Client: My target is the bacterial molybdopterin synthase sulfur carrier subunit: MKIAFKLFASLADYLPAERKGNRVDLEVSSGTTVGELVRRFQVPERSAHLVLVNGVFVPAAERDRRTLADGDELAVWPPIAGG

The starting binder is a nanobody: EVQLVESGGGLVQAGGSLRLFCAASGFISDVIMDAWLRQAPGKRREWVADILPDGSTSYADSVKDRFTISRDNAKNTVSLQMNSLKPEDTAIYFCARALQGNVAALLLGGGGFDYWGQGTQVTVSS

Predicted complex (target, then binder):
Amino acid sequence: MKIAFKLFASLADYLPAERKGNRVDLEVSSGTTVGELVRRFQVPERSAHLVLVNGVFVPAAERDRRTLADGDELAVWPPIAGG
Amino acid sequence: EVQLVESGGGLVQAGGSLRLFCAASGFISDVIMDAWLRQAPGKRREWVADILPDGSTSYADSVKDRFTISRDNAKNTVSLQMNSLKPEDTAIYFCARALQGNVAALLLGGGGFDYWGQGTQVTVSS
Repeated sequence: MKIAFKLFASLADYLPAERKGNRVDLEVSSGTTVGELVRRFQVPERSAHLVLVNGVFVPAAERDRRTLADGDELAVWPPIAGG
Repeated sequence: EVQLVESGGGLVQAGGSLRLFCAASGFISDVIMDAWLRQAPGKRREWVADILPDGSTSYADSVKDRFTISRDNAKNTVSLQMNSLKPEDTAIYFCARALQGNVAALLLGGGGFDYWGQGTQVTVSS
């Protein structure tokens, strides 16, 4: 199944070279969860603050249970970073 | 119609404490973030703290360990406890709320929030 994976702000550094800006389009197997994808790109758990699937909030406790579907968009924002 | 109304601002001496409140009128089922921002004279509005529906929080480094954001869903209020206040904390403080579907700008300086309060002045004297 195909999904869009977006990493915002400093998290974009975890995306691979084939990315387009802050987005990469992925082919993933059925049953892949939100938490699995975040770990696949080695985004630290503490760095994944706001997580949305198709604009809908995914609680931290639900990430390993929230499966992705064909055409989903997963977006991740980091915490407020120091100024 | 949703309205956000701040209260609790005022004048306080350095080292003191204040608690700000943000009262929301309206339905909260689609909220994805509540936040406090502030704007000092002559400066851009900056993000201070936010809270997510599962209770997760984040803070600007300048206020970390001194400020605490919290939410009371029964009262539909968000608060900001401000301890160990410094003159640098002097600003107009705004609460803001984002709903589903309008989140792309939240981390780019706060322009993407759906609702804003009118602001409350906090003045910290040295």

Where do they meet?

Consultant: On target strand residues His49, Leu50, Leu52 and Trp77 and the loops nearby. Numbering runs sequentially along each chain, with no antibody scheme. In the binder's CDR2, Asp50 hydrogen-bonds to target His49, Leu52 rests against target His49, Leu50 and Phe57, and Asp54 bonds to the backbone of target Ala60. Binder Val103 in CDR3 meets target Trp77, and framework Trp47 covers target Ile80. All structures and binding effects here are computed, not measured.

Client: In the first trial, does S56G/A104G/L107I gain or lose affinity?

Consultant: Neither, by prediction, so the starting design remains the current lead. Binder position 56 grazes target His49 as either serine or glycine. In CDR3, Ala104 and Leu107 brush target Trp77, while their replacements make no lasting contact. Those faint contacts apparently contribute little.

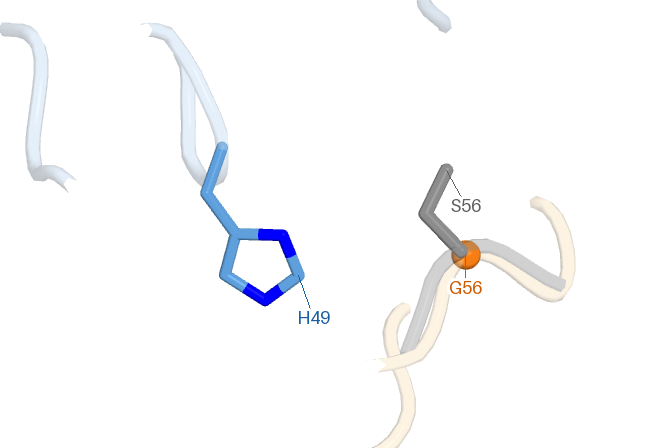
S56G beside target His49, with the old side chain gray, the new one orange and target residues blue. Here and below, any dashes link polar atoms that lie close in one sampled model; the text goes by what most predictions agree on, which may be fewer bonds.

Client: I only have budget for improvements. Does M33W/S58I/Q100N qualify?

Consultant: It doesn't; predicted binding falls sharply. In the current lead, binder Met33 skims target Leu50, Gln100 meets target Val56, and Ser58 lies against target His49 and Pro79 while bonding to the Ile80 backbone. The variant cannot be placed reliably. Added bulk at 33 or 58 may crowd the interface, but no change is isolated.

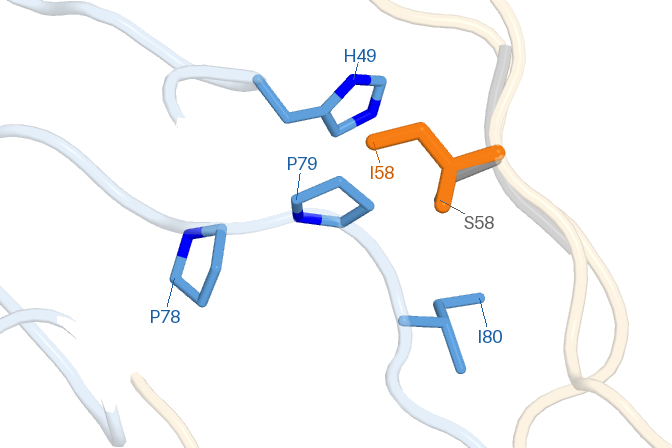
S58I laid onto the earlier pose, near target His49, Pro79 and Ile80.

Client: Characterise the binding outcome of P53I/S56L.

Consultant: Greatly impaired, in the prediction. Binder Ile53 keeps proline's contact with target Phe57, and Leu56 presses on target His49 more than serine does. Binder Ser58 and Gln100 gain hydrogen bonds to target His49 and the Phe57 backbone, respectively, while binder Ile32 loses target Leu52. The contacts don't explain so large a drop.

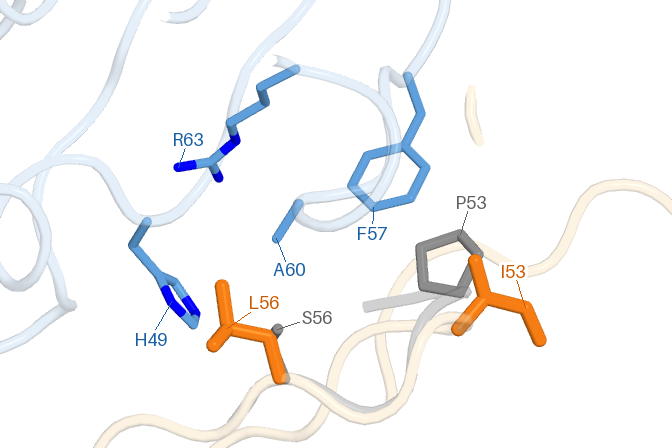
P53I and S56L with target His49, Phe57, Ala60 and Arg63.

Client: Does D50R/L52N/L107F lose or gain affinity against the current lead?

Consultant: It is predicted to lose a great deal, with no dependable binding arrangement. Arginine reverses the charge of binder Asp50, the partner of target His49, and asparagine puts a polar group where binder Leu52 covers target Leu50 and Phe57. Either could be costly. The effect of binder Phe107, replacing a light touch on target Trp77, cannot be separated out.

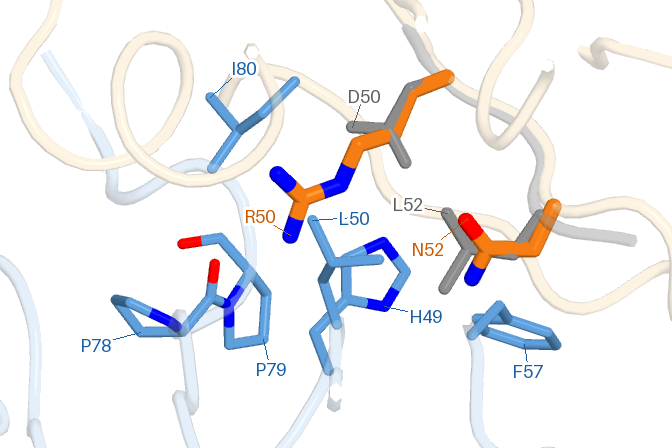
D50R and L52N superimposed on the earlier pose, with target His49, Leu50 and Phe57.

Client: Would I32F/L52W/Y59L earn a place in my budget?

Consultant: No; expected binding drops steeply, and the pose is uncertain. Binder Ile32 in CDR1 ordinarily touches target Leu52 and Phe57, and binder Leu52 shares that Phe57. Larger aromatic rings may not fit there, although they are hydrophobic too. Binder Tyr59 has only a marginal contact with target Ile80 to lose.

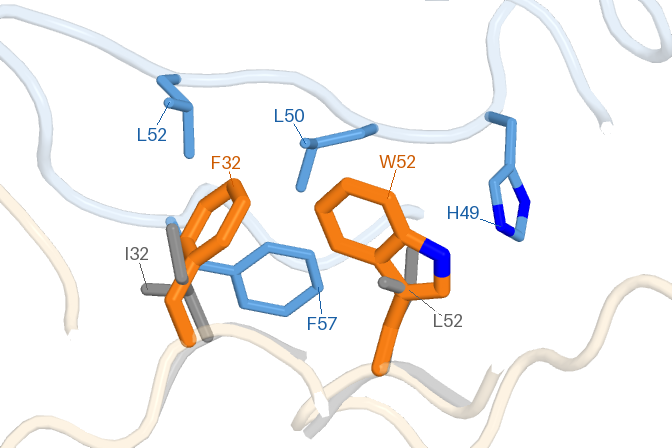
I32F and L52W on the earlier pose, with target His49, Leu50, Leu52 and Phe57.

Client: How would you describe the outcome of D50N/V103N?

Consultant: Severely impaired binding is predicted, without a trustworthy pose. Binder Asn50 keeps aspartate's shape but lacks its charge beside target His49. Binder Asn103 brings an amide where valine lies against target Leu52 and Trp77. The lost charge, the lost hydrophobic contact or both could be responsible.

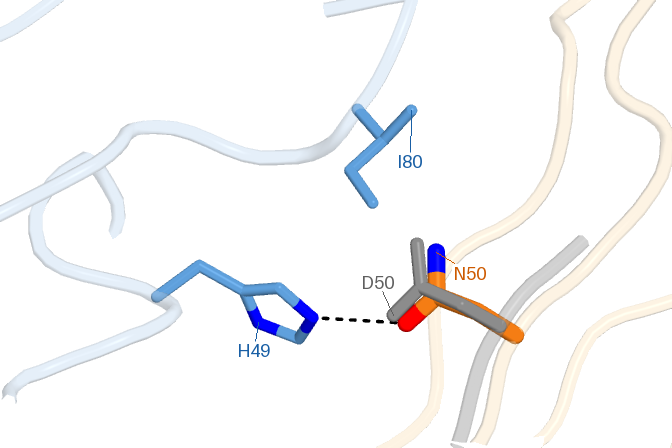
D50N with target His49 and Ile80.

Client: Is affinity gained or lost with L52H/D54T/S56G?

Consultant: Lost, by a wide computed margin, and no clear pose emerges. Histidine makes binder position 52 more polar. Threonine replaces binder Asp54, which sits against target Phe57 and Pro59 and bonds to the Ala60 backbone. Since S56G appears tolerated in the first trial, I suspect the other two changes.

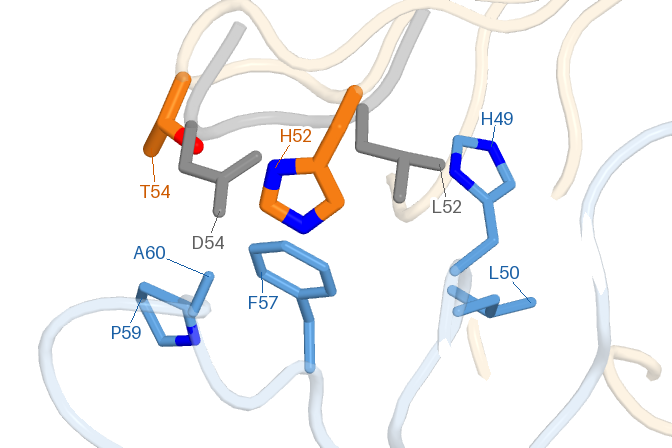
L52H and D54T overlaid on the earlier pose, with target His49, Phe57, Pro59 and Ala60.

Client: Does Q100P/L107Y qualify as an improvement?

Consultant: It qualifies; predicted binding goes up, and this becomes the current lead. Where binder Leu107 only brushes target Trp77, Tyr107 reaches target Ala9, Pro78 and Ile80 and hydrogen-bonds to the backbone of Pro78, Pro79 and Ile80. A ring tipped with a hydroxyl plausibly suits this loop of nonpolar side chains and available backbone groups. Binder position 100 shifts from target Val56 to Gly55, and the binder's Val103 backbone gains a bond to target Trp77. Both changes carry forward and share the credit.

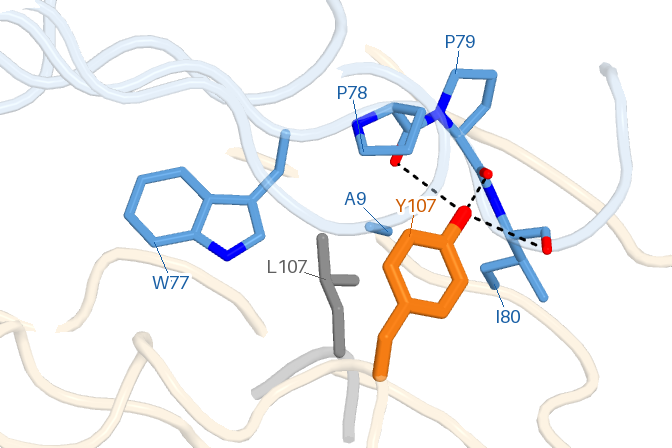
L107Y among target Ala9, Trp77, Pro78, Pro79 and Ile80.

Client: Characterise D50L/Y107R for me.

Consultant: Heavily impaired binding in the model, with no reliable placement. Leucine cannot make binder Asp50's hydrogen bond to target His49. Arginine replaces the Tyr107 ring with a flexible, charged chain at the target's Pro78 to Ile80 loop. Separate anchors are probably lost together.

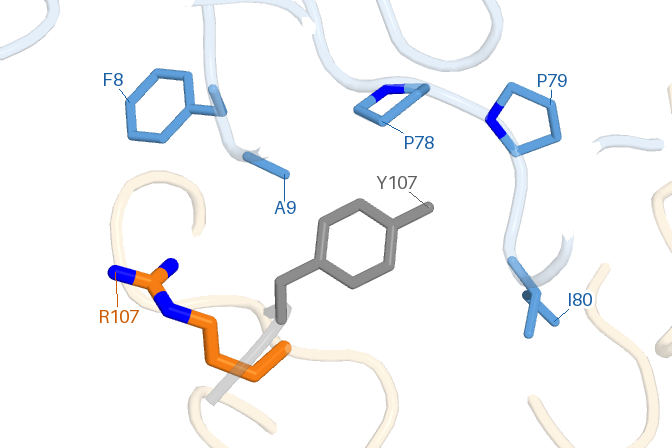
Y107R placed on the earlier pose, near target Phe8, Ala9, Pro78 and Ile80.

Client: Does S56T/G110L gain affinity or lose it?

Consultant: Neither is predicted, so the current lead stays. Binder Thr56 grazes target His49 as serine does, and CDR3 position 110 has no persistent contact as glycine or leucine. Both changes seem too peripheral to matter.

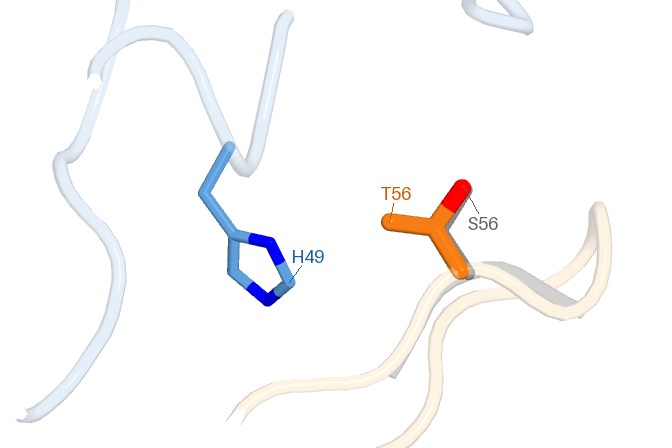
S56T next to target His49.

Client: Is P53W/S56L worth my budget?

Consultant: No; computed binding is far weaker. Binder Trp53 still meets target Phe57, and Leu56 leans on target His49. Binder Val103 picks up target Leu50 but loses its backbone bond to target Trp77. As with P53I/S56L, losing proline's rigidity or enlarging position 56 may disturb CDR2.

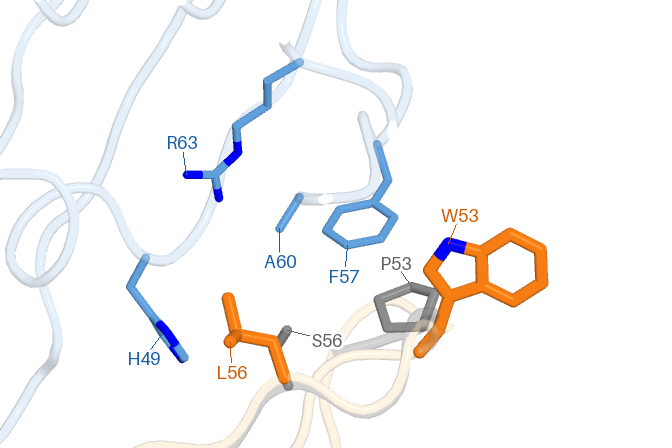
P53W and S56L with target His49, Phe57, Ala60 and Arg63.

Client: What is the binding outcome of M33L/P100N/L106M?

Consultant: Strongly impaired, according to the prediction. Binder Asn100 trades proline's packing against target Gly55 for a hydrogen bond to its backbone. Binder positions 33 and 106 lose their faint contacts with target Leu50, and 106 also leaves target Trp77, although binder Val103 gains target Leu50. The new bond may not repay the loss of proline's constraint on CDR3.

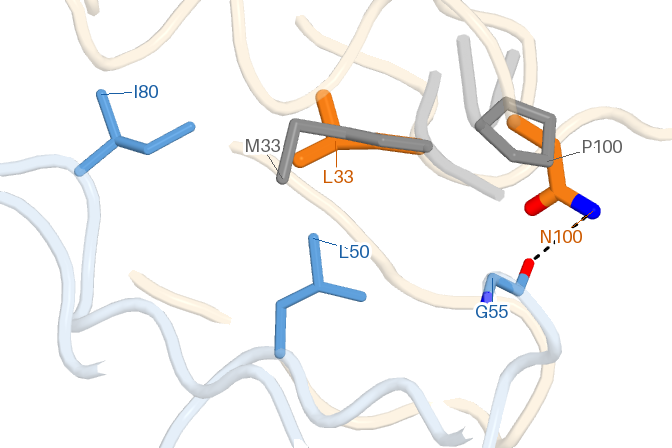
P100N and M33L with target Leu50, Gly55 and Ile80.

Client: Could you tell me whether I32V/V103I/L106V loses or gains affinity?

Consultant: It gains predicted affinity and becomes the current lead. Binder Ile103, one carbon larger than valine, spans target Leu50 and Trp77, though the backbone bond to Trp77 goes. The smaller binder Val32 keeps target Leu52 and releases Leu50. Binder position 106 moves its light touch to target Ile80, and framework Trp47 gains target Ala81. The hydrophobic side chains may fit better as a set.

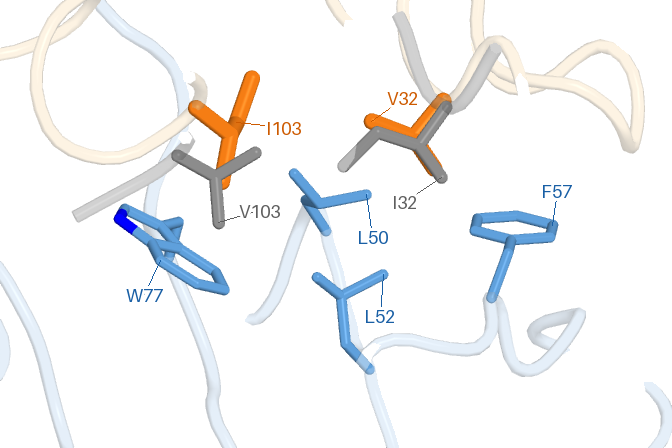
V103I and I32V against target Leu50, Leu52, Phe57 and Trp77.

Client: Does L52M/T57S/Y59I qualify for funding?

Consultant: It doesn't; modelled binding goes far down. Binder Met52 touches the same target His49, Leu50 and Phe57 as leucine, and Ser57, like threonine, skims His49. Binder position 59 loses a slight contact with target Ala81, and Ser58 no longer packs against target His49. These small differences don't account well for the size of the loss.

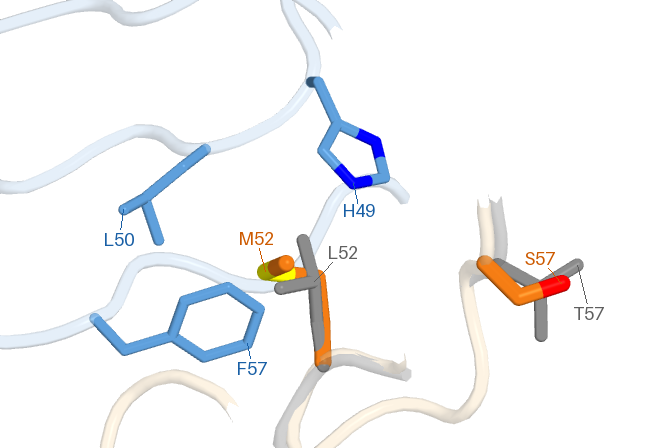
L52M and T57S with target His49, Leu50 and Phe57.

Client: Characterise the outcome of S56I/Y107L.

Consultant: Predicted binding is badly impaired. Binder Leu107 keeps target Trp77 but gives up tyrosine's contacts with target Pro78 and Ile80, including the Pro78 backbone bond. Binder Ile56 remains at the fringe of target His49, while binder Ser58 loses the hydrogen bond it makes to that residue in the current lead. Losing the ring and hydroxyl is the likelier cause.

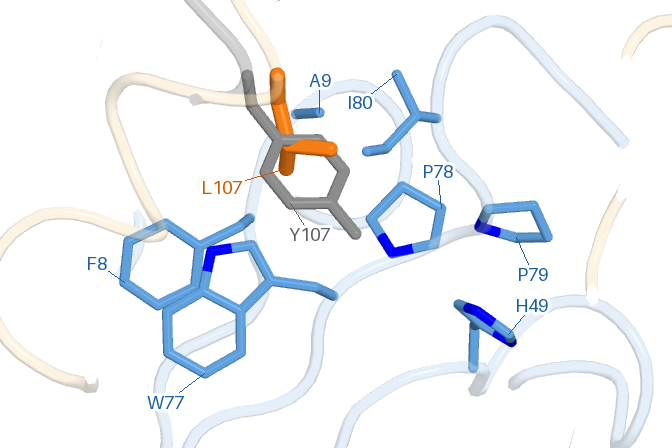
Y107L with target Trp77, Pro78, Pro79 and Ile80.

Client: Which way does affinity move with V32P/S56I/T57S?

Consultant: Far down, as computed. Binder Pro32 loses valine's contact with target Leu52, while positions 56 and 57 still only graze target His49. Binder Met33, Pro100 and Ile103 let go of target Ile80, Gly55 and Trp77, respectively. Binder Tyr107 gains target Leu50, and Leu108 gains target Phe8 and Trp77. Proline may distort CDR1 and displace its neighbours.

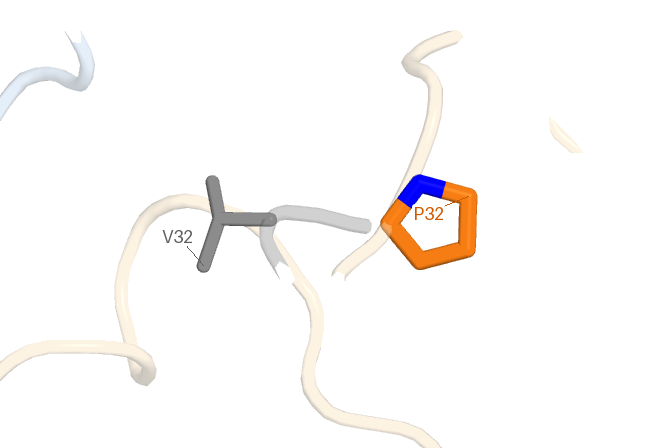
V32P with the old binder laid onto the new pose and no target residue close enough to draw.

Client: And does S58A/A104P/G110L meet my budget rule?

Consultant: It does; predicted binding rises, making this the current lead. Binder Ala58 gives up serine's hydrogen bond to target His49 but nestles against both His49 and Pro79. Binder Pro104 rests on target Trp77, which alanine only brushes, and may also stiffen CDR3. Binder Leu110 just reaches target Ile80. Closer nonpolar packing could explain the gain, though no change is tested alone.

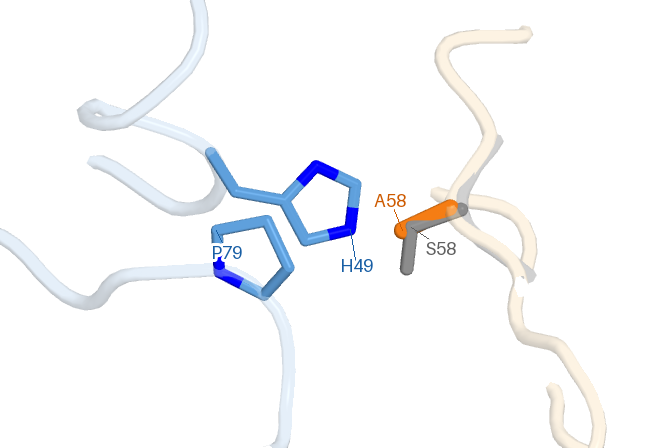
S58A beside target His49 and Pro79.

Client: How would you characterise I103Y/Y107I?

Consultant: As greatly impaired binding, by prediction. Binder Tyr103 keeps target Leu50 and Trp77 and takes over the bond to the target's Pro78 backbone. Binder Ile107 retains target Trp77 but loses Pro78 and Ile80, although Val106 now settles against Ile80. Supplying that bond from another position apparently does not replace Tyr107.

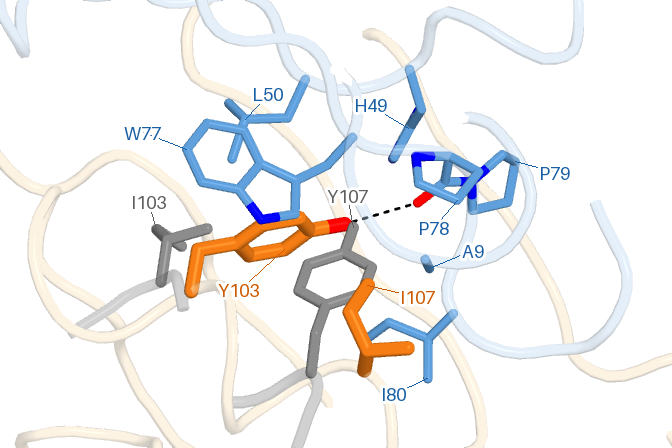
I103Y and Y107I with target Leu50, Trp77, Pro78 and Ile80.

Client: Does V32I/P100Q/I103V gain or lose against the current lead?

Consultant: It loses much of its predicted affinity. All three changes restore starting residues. Binder Ile32 sits more firmly on target Leu50 and Phe57, Gln100 keeps target Gly55 and adds a bond to its backbone, and Val103 still meets target Leu50 and Trp77. The contacts don't explain the loss; proline's rigidity or isoleucine's fuller fit at 103 might.

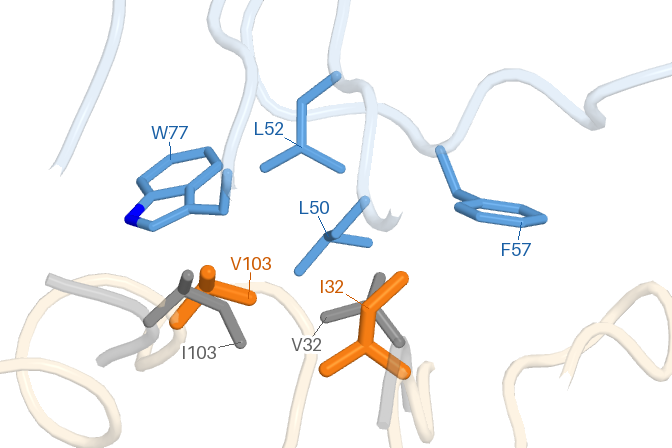
I103V and V32I with target Leu50, Leu52, Phe57 and Trp77.

Client: Which design is best overall?

Consultant: The one carrying I32V/S58A/Q100P/V103I/A104P/L106V/L107Y/G110L. It is predicted to bind far better than the start, with a confidently modelled interface.

Its sequence is: EVQLVESGGGLVQAGGSLRLFCAASGFISDVVMDAWLRQAPGKRREWVADILPDGSTAYADSVKDRFTISRDNAKNTVSLQMNSLKPEDTAIYFCARALPGNIPAVYLGLGGFDYWGQGTQVTVSS

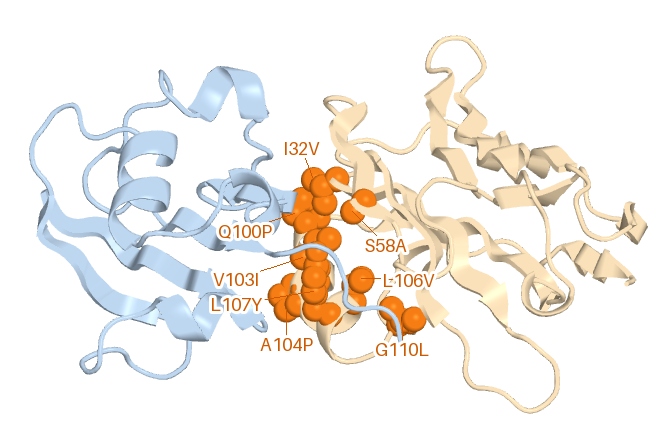
The final complex, with the target pale blue, the binder pale orange and side chains that differ from the start as orange spheres.

Client: What does this target want from a binder?

Consultant: The predictions favor closely fitted hydrophobic side chains with well-placed polar anchors. In CDR2, that means Asp50 for target His49, Leu52 over target Leu50 and Phe57, Pro53 against target Phe57, Asp54 for the target's Ala60 backbone, and a small residue at 58. Binder Met33 and Trp47 cover target Ile80.

In CDR3, they favor Tyr107, with its ring against the target's Trp77, Pro78 and Ile80 and a hydrogen bond to the Pro78 backbone. Binder Ile103 bridges target Leu50 and Trp77, while prolines at 100 and 104 rest on target Gly55 and Trp77.

They disfavor variants that replace binder Asp50, Leu52, Pro53 or Tyr107, put leucine or isoleucine at 56, or put proline or phenylalanine at 32. Extra hydrogen bonds alone do not assure better predicted binding. Because every trial combines changes, each single-position preference remains an inference.